# Design review: a nanobody against RusA

The target is the crossover junction endodeoxyribonuclease RusA from Oxalobacter: MIELTLPYPISANRYWRTYLPRGCAAPVTTVSPEARAYQNRVRRAAREAGVLCPFPGRVAVSYVLYPKRPLDWVRRQRMNPARWDDSVQCMDLDNAQKVLFDAMEGIVYENDNLIRRIEGERAVPDGDARVLVTVEPIEDLVEPVADDSQDVDEASGNLPLDKRFLVNCRVMTPTGRMARVRRYLVGSSKKDHFERLICEYADGKRTNDWVTLQPQFLVKLD

The starting binder is a 124-residue nanobody: QVQLVESGGGMVQPGGSLRLSCAASGFDFSIYGMAWVRRAPGKGPEWVSTINLLGRSTYYADSVKGRFTISRDNAKNTLYLQMNSLKPEDTALYYCARYAKYYIPGDLGALDYWGQGTQVTVSS

In silico complex, binder last:
């Protein structure tokens, strides 16, 4: 699960521009300078959250759009306590979503065509304009082979953990912290067949500072 | 400066209910996933429940599923655990804890800050 606070999106008509380059038969659509700035802010927020590479699998994406709270919000709330925020200027959710999802592609997740579930909400403003985002990995379809103990799948990372990660090798965790692989865990039941790595943080700040993560959440440094 | 303070523990009979609260301060509560973890006497920590920053994704250990409900109020910076149909094996010190920004729900190693805990005792 990846949870980000991102800047309020720019409008779609400011994000993309279309022009006909000299000597070209067809127009070209590209991102604007403002769109590139927004993408850089997204990349920074993702990196600070420990997102080292885009997630390659299926995801669910949820977001909550916070418009900026207007200076006269107290007056508006007094005049219409039940629905005062309906008068607050806010982007349409579909326009915000289009910009947000494009800006996250290649940073948070690899491909937006693997988004399997979307939830969007407009929030009551509480101060700063922003968008809160949750990106949740979704498991692949479970085939009717509930007892698939065979470790012969053609997917990347089908090799045993001790062939993919050496004991004591350095890894980067999703929070951007360096750790060393100490132990392997293999699921021991039909409900839990996931491979996991027990890693010890290498920054020396605490004793017994361990994390258990699936291989796809680690970046191998050695 | 990160502070998590649990309350609402106590003694209750089997089949009873309790509501735990966790007051968060020193950080922006609304942008972090949160968990409840418990430690029974003489045992290691056991993950109980997880809630994401939005309050929409909730997760439960099999031992509490259907009996416990995690919730949050971001306006009050408060995490909750509603515990129903309590059993003697639910007797433990219950901790509120905060996730890192990137986590697997139920992974204790992804929890960076912990409260002091509140005692729940289910007497037979």
């Amino acid at each position: 699960m990846i949870e980000l606070t991102l800047p309020y999106p720019i409008s779609a008509n400011r994000y993309w521009r279309t022009y006909l380059p000299r000597g070209c038969a067809a127009p070209v659509t590209t991102v604007s300078p403002e769109a590139r700035a927004y993408q850089n802010r997204v990349r920074r927020a993702a990196r600070e959250a420990g997102v080292l590479c885009p997630f390659p699998g299926r995801v669910a994406v949820s977001y909550v759009l916070y418009p900026k709270r207007p200076l006269d919000w107290v007056r508006r709330q007094r005049m219409n306590p039940a629905r005062w925020d309906d008068s607050v200027q806010c982007m349409d959710l579909d326009n915000a979503q289009k910009v947000l999802f494009d800006a996250m592609e290649g940073i948070v997740y690899e491909n937006d065509n693997l988004i399997r579930r979307i939830e969007g909400e407009r929030a009551v403003p509480d101060g700063d304009a922003r968008v809160l985002v949750t990106v949740e990995p979704i498991e692949d379809l479970v085939e009717p082979v509930a007892d698939d103990s065979q470790d012969v799948d053609e997917a990347s990372g089908n090799l045993p953990l001790d062939k993919r990660f050496l004991v004591n090798c350095r890894v980067m965790t999703p929070t951007g912290r360096m750790a060393r692989v100490r132990r392997y865990l293999v699921g021991s039941s039909k409900k839990d067949h996931f491979e996991r790595l027990i890693c010890e943080y290498a920054d020396g700040k605490r004793t017994n500072d361990w994390v258990t993560l699936q291989p796809q959440f680690l970046v191998k440094l050695d | 400066q990160v502070q998590l303070v649990e309350s609402g523990g106590g003694m209750v009979q089997p089949g009873g209910s309790l509501r735990l609260s966790c007051a968060a301060s020193g950080f922006d509560f609304s942008i972090y996933g949160m968990a409840w973890v418990r430690r029974a006497p003489g045992k290691g920590p056991e993950w109980v429940s997880t809630i994401n920053l939005l309050g929409r994704s909730t997760y439960y250990a099999d031992s509490v599923k259907g009996r416990f409900t995690i919730s949050r109020d971001n306006a009050k910076n408060t995490l909750y655990l509603q515990m129903n149909s309590l059993k003697p094996e639910d007797t433990a010190l219950y901790y509120c804890a905060r996730y890192a920004k990137y986590y697997i729900p139920g992974d204790l190693g992804a929890l960076d800050y912990w409260g002091q805990g509140t005692q729940v005792t289910v007497s037979s």

The site centers on the target's N-terminus and nearby strands. The binder's CDR3 pairs backbone to backbone with target Met1 and Glu3, while CDR1 and CDR2 also hydrogen-bond to Glu3 and cover target Leu132. CDR2 extends to the target's Val64 and its acidic Glu119, Glu121 and Glu136. Numbering is sequential along each chain, not an antibody scheme.

All structures and binding effects here are computed, not measured. Each variant is built on the best design so far, called the template.

## 1. I31Q

Binder Ile31, in CDR1, rests against target Leu132. Computation gives I31Q weaker binding than the starting design, which remains the template.

No reliable bound structure emerges. A polar amide is probably a poorer partner for leucine than the branched hydrocarbon it replaces.

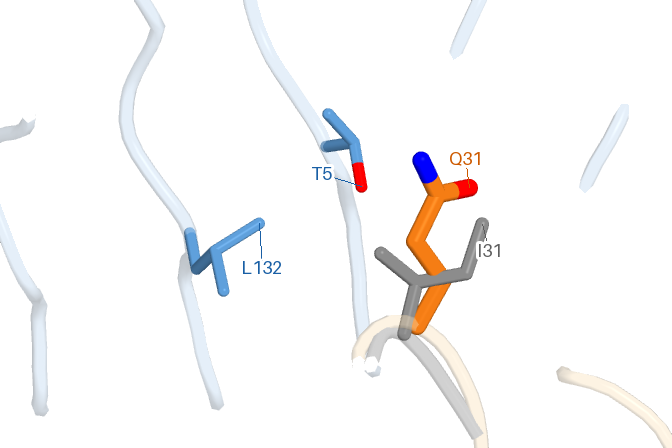
I31Q is overlaid on the template's pose, with the old side chain in gray, the new in orange, and target Thr5 and Leu132 in blue. The close-ups each come from a single predicted structure, whose polar contacts are dashed; the discussion ignores those that don't recur across predictions.

## 2. Y32H+L53M+Y103F

In the binder, CDR1 Tyr32 grazes target Glu3, while CDR2 Leu53 bonds to Glu3 through its backbone and lies against it and target Leu132. CDR3 Tyr103 pairs backbones with target Met1, touches Met1 and Glu3, and hydrogen-bonds to the latter. Against the template, this variant wins on predicted affinity, and all three changes carry forward.

The binder shifts position. Met53 keeps leucine's contacts and adds target Val133 and Thr134, Phe103 loses only the hydrogen bond to Glu3, and His32 remains peripheral. Flexible methionine may fit the strand surface better, but no change is tested alone.

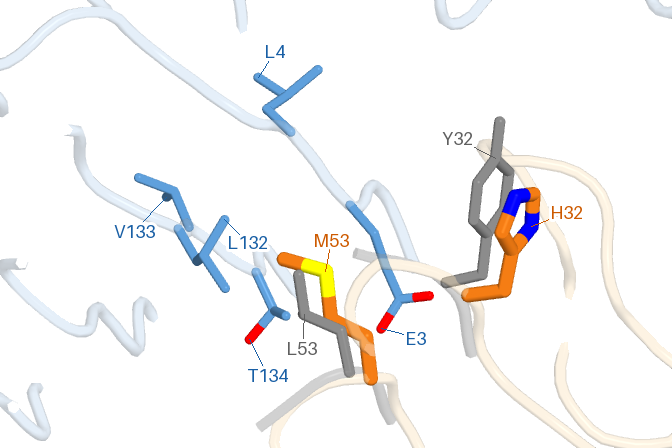
L53M and Y32H are shown with target Glu3, Leu132, Val133 and Thr134.

## 3. H32K+D107N+G109E

These binder positions make only glancing contact: His32 with target Glu3, CDR3 Asp107 with target Arg182, and CDR3 Gly109 with target Arg182 and Glu200. In the prediction, the combination seems to hurt badly, and it is dropped.

The variant cannot be placed with confidence. Every change alters charge, and losing glycine may restrict the loop, but the contacts do not identify a cause.

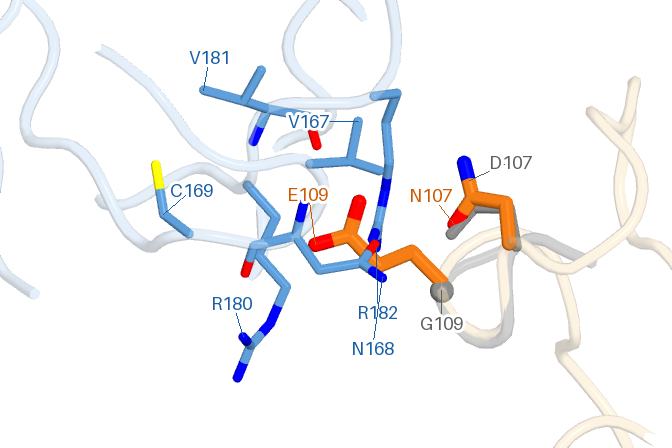
G109E and D107N are overlaid on the template's pose near target Asn168 and Arg182.

## 4. K101V

Binder Lys101, in CDR3, pairs its backbone with target Glu3 and leans on target Ala49. When K101V is modeled, the complex is strongly destabilized, so lysine stays.

There is no dependable structure to inspect. Valine could in principle make the same backbone bond, which suggests that lysine's reach or charge matters too.

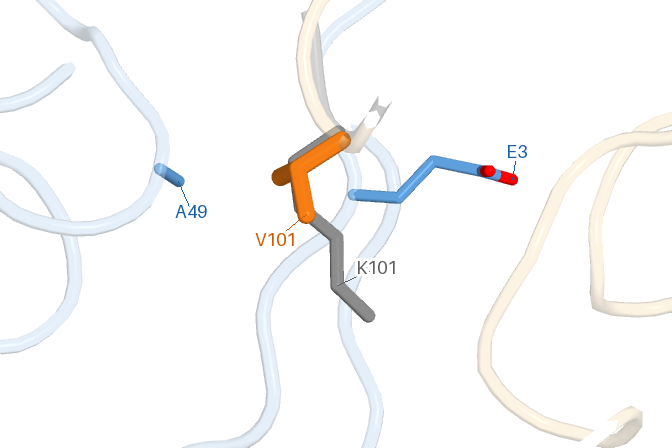
K101V is superimposed on the template's pose beside target Glu3 and Ala49.

## 5. M53F

Binder Met53 lies across target Glu3, Leu132, Val133 and Thr134, with its backbone bonded to Glu3. Compared with the template, the computed binding of M53F is judged far worse, and methionine is retained.

The variant's placement is uncertain. Since leucine and methionine both fit here, a rigid aromatic ring is probably too bulky for the space.

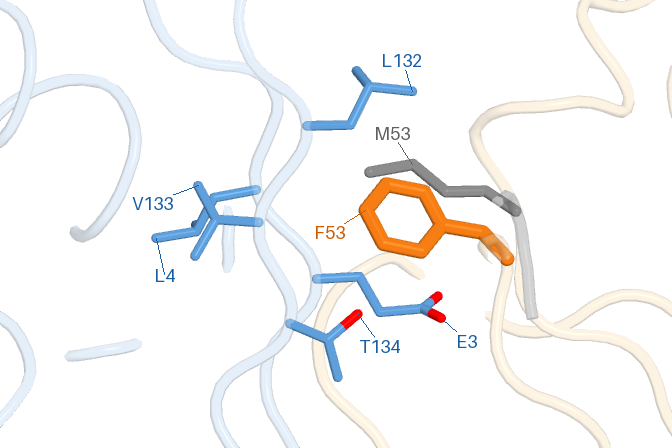
M53F is shown with target Glu3, Leu132, Val133 and Thr134.

## 6. Y59F+Y102A+G109E

Binder Tyr59, in CDR2, touches target Met1 and hydrogen-bonds to target Glu136. In CDR3, Tyr102 contacts target Ile2 and Arg183, hydrogen-bonding to the latter, and Gly109 skims target Arg182 and Glu200. The variant's predicted binding roughly parallels that of the template, which is kept.

Phe59 retains Met1 but loses the Glu136 bond. Ala102 only brushes target Met1, Ala49 and Asn208, and Glu109 finds no lasting partner. Binder Ile104 gains contact with target Arg182, which may offset the losses. G109E is evidently tolerable in this combination.

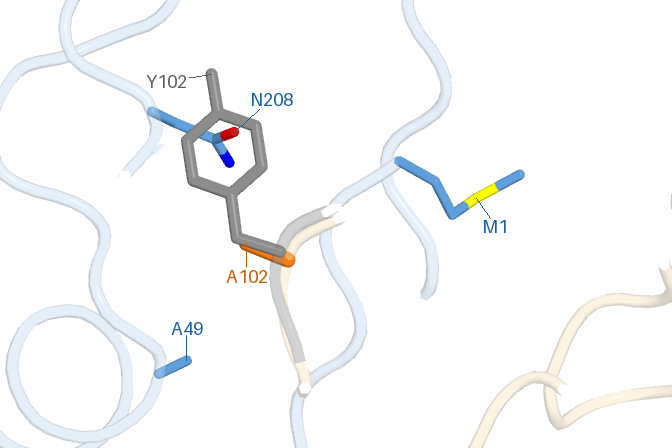
Y102A is shown near target Met1, Ala49 and Asn208, with the template laid onto the variant's pose.

## 7. G109P

Binder Gly109 sits at the fringe of the interface, by target Arg182 and Glu200. Computation gives G109P much weaker binding, and the template stands.

No convincing complex results. Because glutamate is tolerated here in variant 6, the likely problem is proline's ring, which constrains the backbone and removes its amide hydrogen.

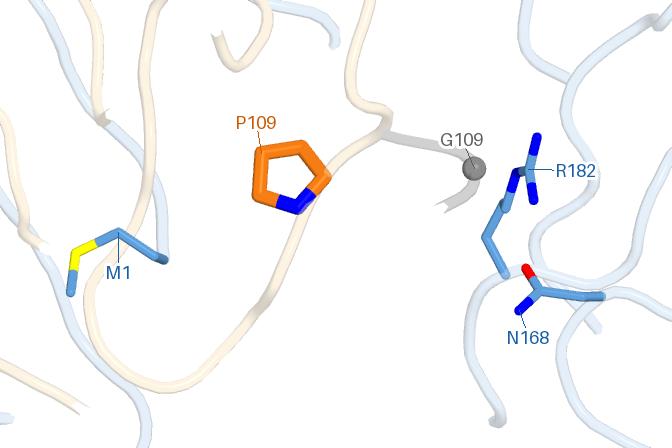
G109P is overlaid on the template's pose with target Met1, Asn168 and Arg182.

## 8. S30G+G33A+D107R

In CDR1, Ser30 lightly touches target Leu132, and the Gly33 backbone hydrogen-bonds to target Glu3. Binder Asp107 grazes target Arg182. Against the template, this variant loses heavily on predicted affinity and is set aside.

Its binding geometry is unresolved. A methyl group at binder position 33 could crowd Glu3, Arg107 could repel Arg182, and Gly30 could loosen CDR1, but these effects cannot be separated.

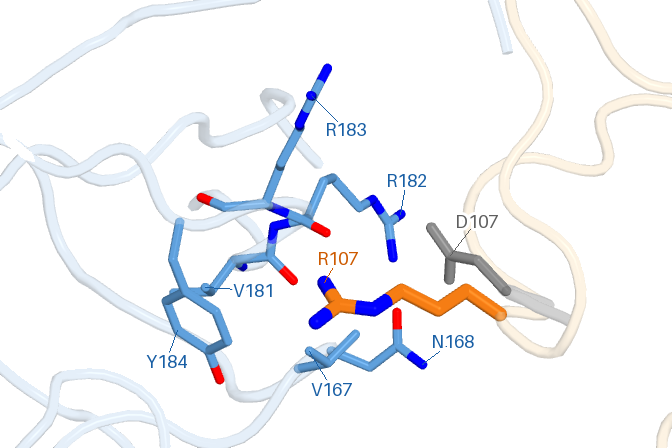
D107R is superimposed on the template's pose near target Asn168, Arg182 and Arg183.

## 9. T58L+K101F+L111A

Thr58 in CDR2 and Leu111 in CDR3 have no persistent target contact, whereas binder Lys101 pairs with the backbone of target Glu3 and touches target Ala49. These changes seem to hurt predicted binding severely, and none is kept.

The model offers no trustworthy placement. Losing lysine is a plausible cause, given variant 4, though the other changes could disturb the nanobody's own structure.

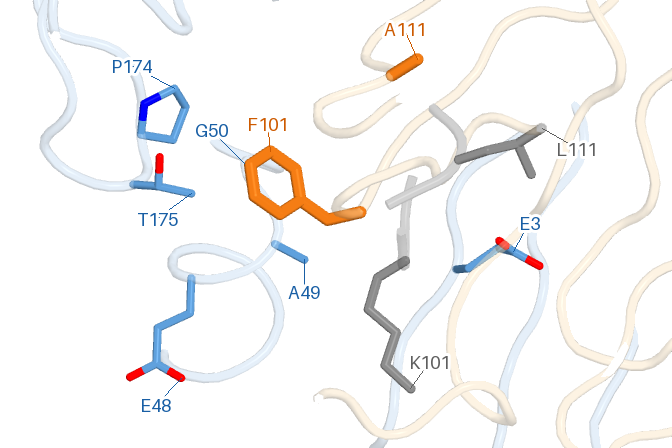
K101F and L111A are shown with target Glu3, Glu48, Ala49 and Pro174.

## 10. R56G

Binder Arg56, in CDR2, forms salt bridges with target Glu119 and Glu121, lies against Glu119, and hydrogen-bonds to the target backbone at Tyr63 and Glu119. When R56G is modeled, the complex is greatly destabilized, so arginine remains.

No clear bound arrangement is found. Glycine has neither the charge nor the reach for this acidic patch, so the change probably removes an anchor.

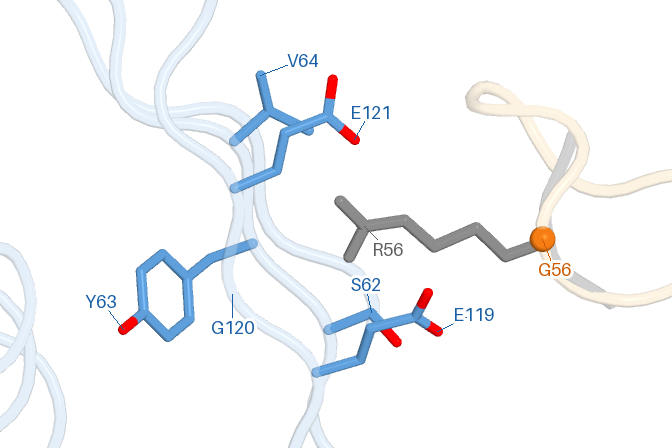
R56G is overlaid on the template's pose beside target Tyr63, Glu119 and Glu121.

## 11. A100R

Binder Ala100, in CDR3, makes slight contact with target Asn208. Compared with the template, the computed binding of A100R is judged far better, and this variant becomes the template.

Arg100 itself has no steady partner on the target, but binder Ile104 gains packing against target Met172, Thr173 and Pro174. The benefit may therefore be indirect, with arginine favoring a loop shape that seats the isoleucine. The contacts do not show how.

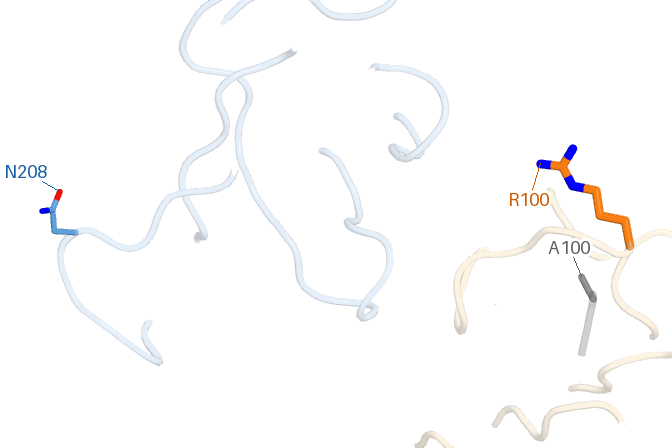
A100R is shown with target Asn208.

## 12. R56Q

Binder Arg56 now lies against target Ser62 and Glu119, keeping its salt bridges to Glu119 and Glu121 and its bonds to the Tyr63 and Glu119 backbone. In predicted binding, R56Q underperforms the template by a wide margin and is dropped.

Gln56 hydrogen-bonds only to Ser62. The binder moves, and its Ile104 leaves target Met172, Thr173 and Pro174. Together with R56G, this suggests that the patch calls for a long, positive side chain and that polarity alone is insufficient.

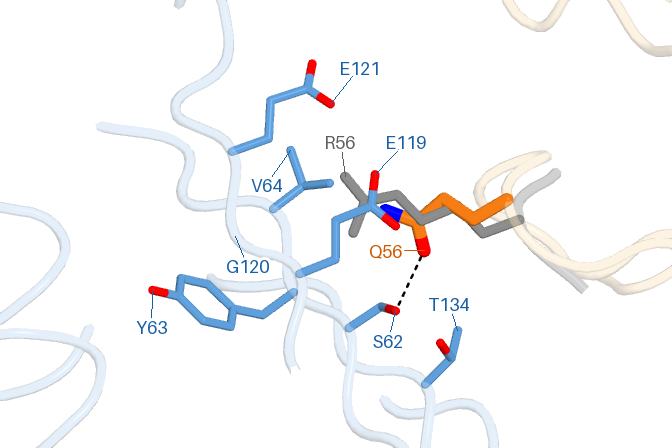
R56Q is shown with target Ser62, Tyr63, Glu119 and Glu121.

## 13. I31F+Y59R+Y102F

Binder Ile31 touches target Leu132, binder Tyr59 contacts target Met1 and bonds to target Glu136, and binder Tyr102 rests on target Ile2. Computation gives the combination weaker binding, leaving the template unchanged.

Phe31 still meets Leu132, and Arg59 forms a salt bridge with Glu136 but gives up Met1. Phe102 keeps Ile2 and adds target Val51, Gln216 and Phe217, while binder Ile104 loses target Met172. The lost methionine packing may outweigh the gains, although no single change can be blamed.

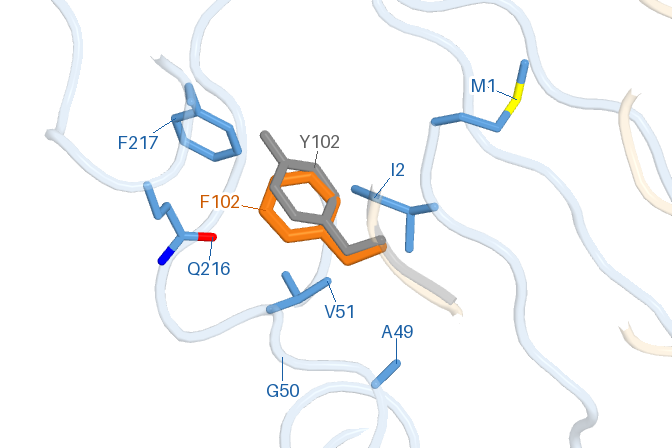
Y102F is shown with target Ile2, Val51, Gln216 and Phe217.

## 14. Y102A

Binder Tyr102 sits against target Ile2, between the CDR3 residues that pair with the target backbone. Against the template, Y102A loses heavily on predicted affinity, so tyrosine stays.

Ala102 only skims target Met1, Ile2 and Ala49, and binder Ile104 comes away from target Met172, Thr173 and Pro174. The ring probably supports that loop arrangement. This could explain the tie in variant 6, whose template has no such Ile104 packing to lose, although the accompanying changes there may also compensate.

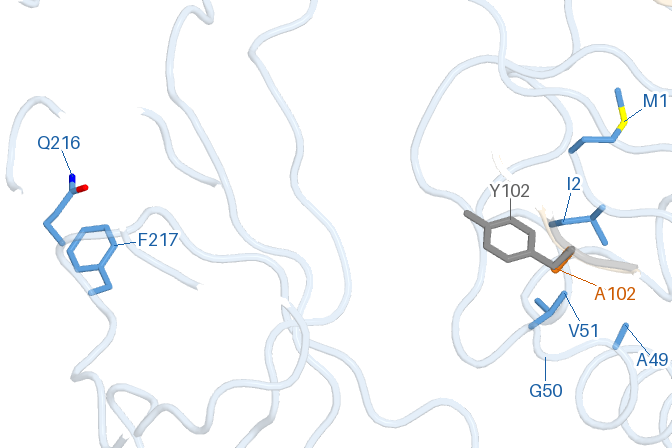
Y102A is shown with target Met1, Ile2 and Ala49.

## 15. S57D+Y102S+F103K

Ser57, in CDR2, hydrogen-bonds to target Glu136. Binder Tyr102 contacts target Ile2, and binder Phe103 lies over target Met1 and Glu3 while pairing backbones with Met1. In the prediction, these changes seem to hurt greatly, and none carries forward.

The complex cannot be modeled reliably. Asp57 may repel Glu136, and replacing both rings with polar side chains probably strips packing from the target's N-terminus.

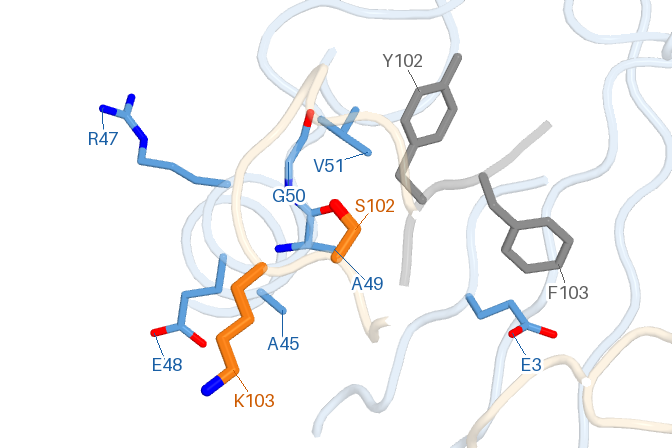
Y102S and F103K are overlaid on the template's pose near target Glu3, Ala49 and Val51.

## 16. G33H

Binder Gly33 hydrogen-bonds to target Glu3 through its backbone. When G33H is modeled, the complex is sharply destabilized, and glycine is kept.

No credible binding position emerges. As may also happen with alanine in variant 8, a side chain here probably obstructs the close approach of Glu3.

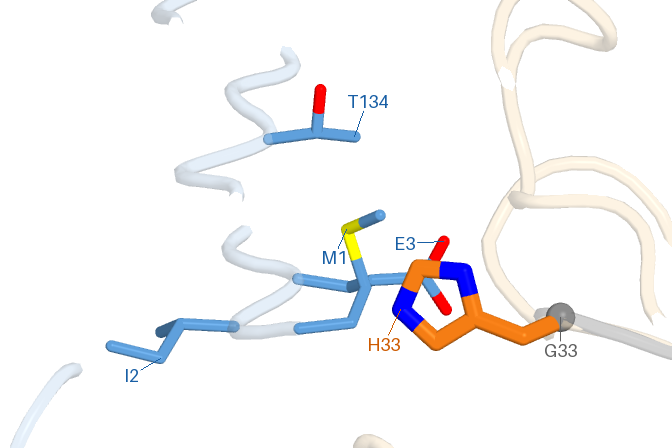
G33H is superimposed on the template's pose with target Met1, Ile2, Glu3 and Thr134.

## The final design and what the target wants

The best design is variant 11, which carries Y32H+L53M+A100R+Y103F and is predicted, with a confidently modeled interface, to bind far better than the start: QVQLVESGGGMVQPGGSLRLSCAASGFDFSIHGMAWVRRAPGKGPEWVSTINMLGRSTYYADSVKGRFTISRDNAKNTLYLQMNSLKPEDTALYYCARYRKYFIPGDLGALDYWGQGTQVTVSS

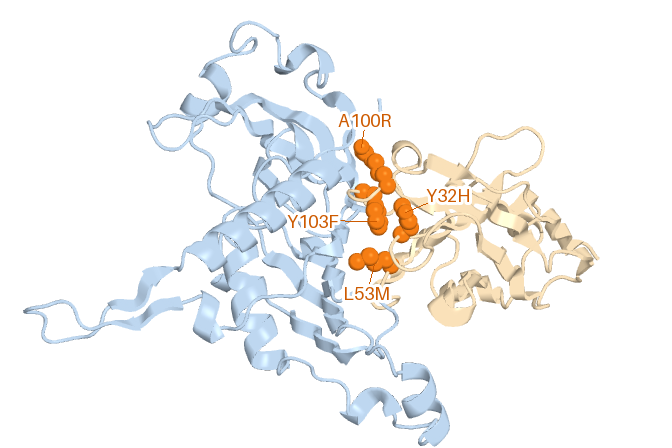
The whole final complex shows the target in pale blue and the binder in pale orange, with side chains that differ from the start as orange spheres.

The predictions favor a binder that grips the target's N-terminus through its backbone, with binder positions 33, 53 and 101 bonding to target Glu3 and position 103 to target Met1. Around this core they favor glycine at 33, lysine at 101, and a flexible hydrophobic side chain such as methionine at 53. Binder Ile31 and Leu54 cover target Leu132, though Leu54 is untested. On the acidic side, binder Arg56 is strongly preferred for target Glu119 and Glu121. Binder Ser57 and Tyr59 bond to target Glu136, but neither is varied alone.

In CDR3, the predictions favor arginine at 100 and aromatic rings at 102 and 103, with 103 tested only in combinations. The best modeled binding coincides with Ile104 lying against target Met172, Thr173 and Pro174, as well as Leu218 and Val219, so even loop positions with little direct contact deserve attention.

The predictions argue against glutamine at binder position 31, bulk at 33, an aromatic ring at 53, shorter neutral residues at 56, hydrophobic replacements at 101, and proline at 109. Once Arg100 is present, they also disfavor a small residue at 102.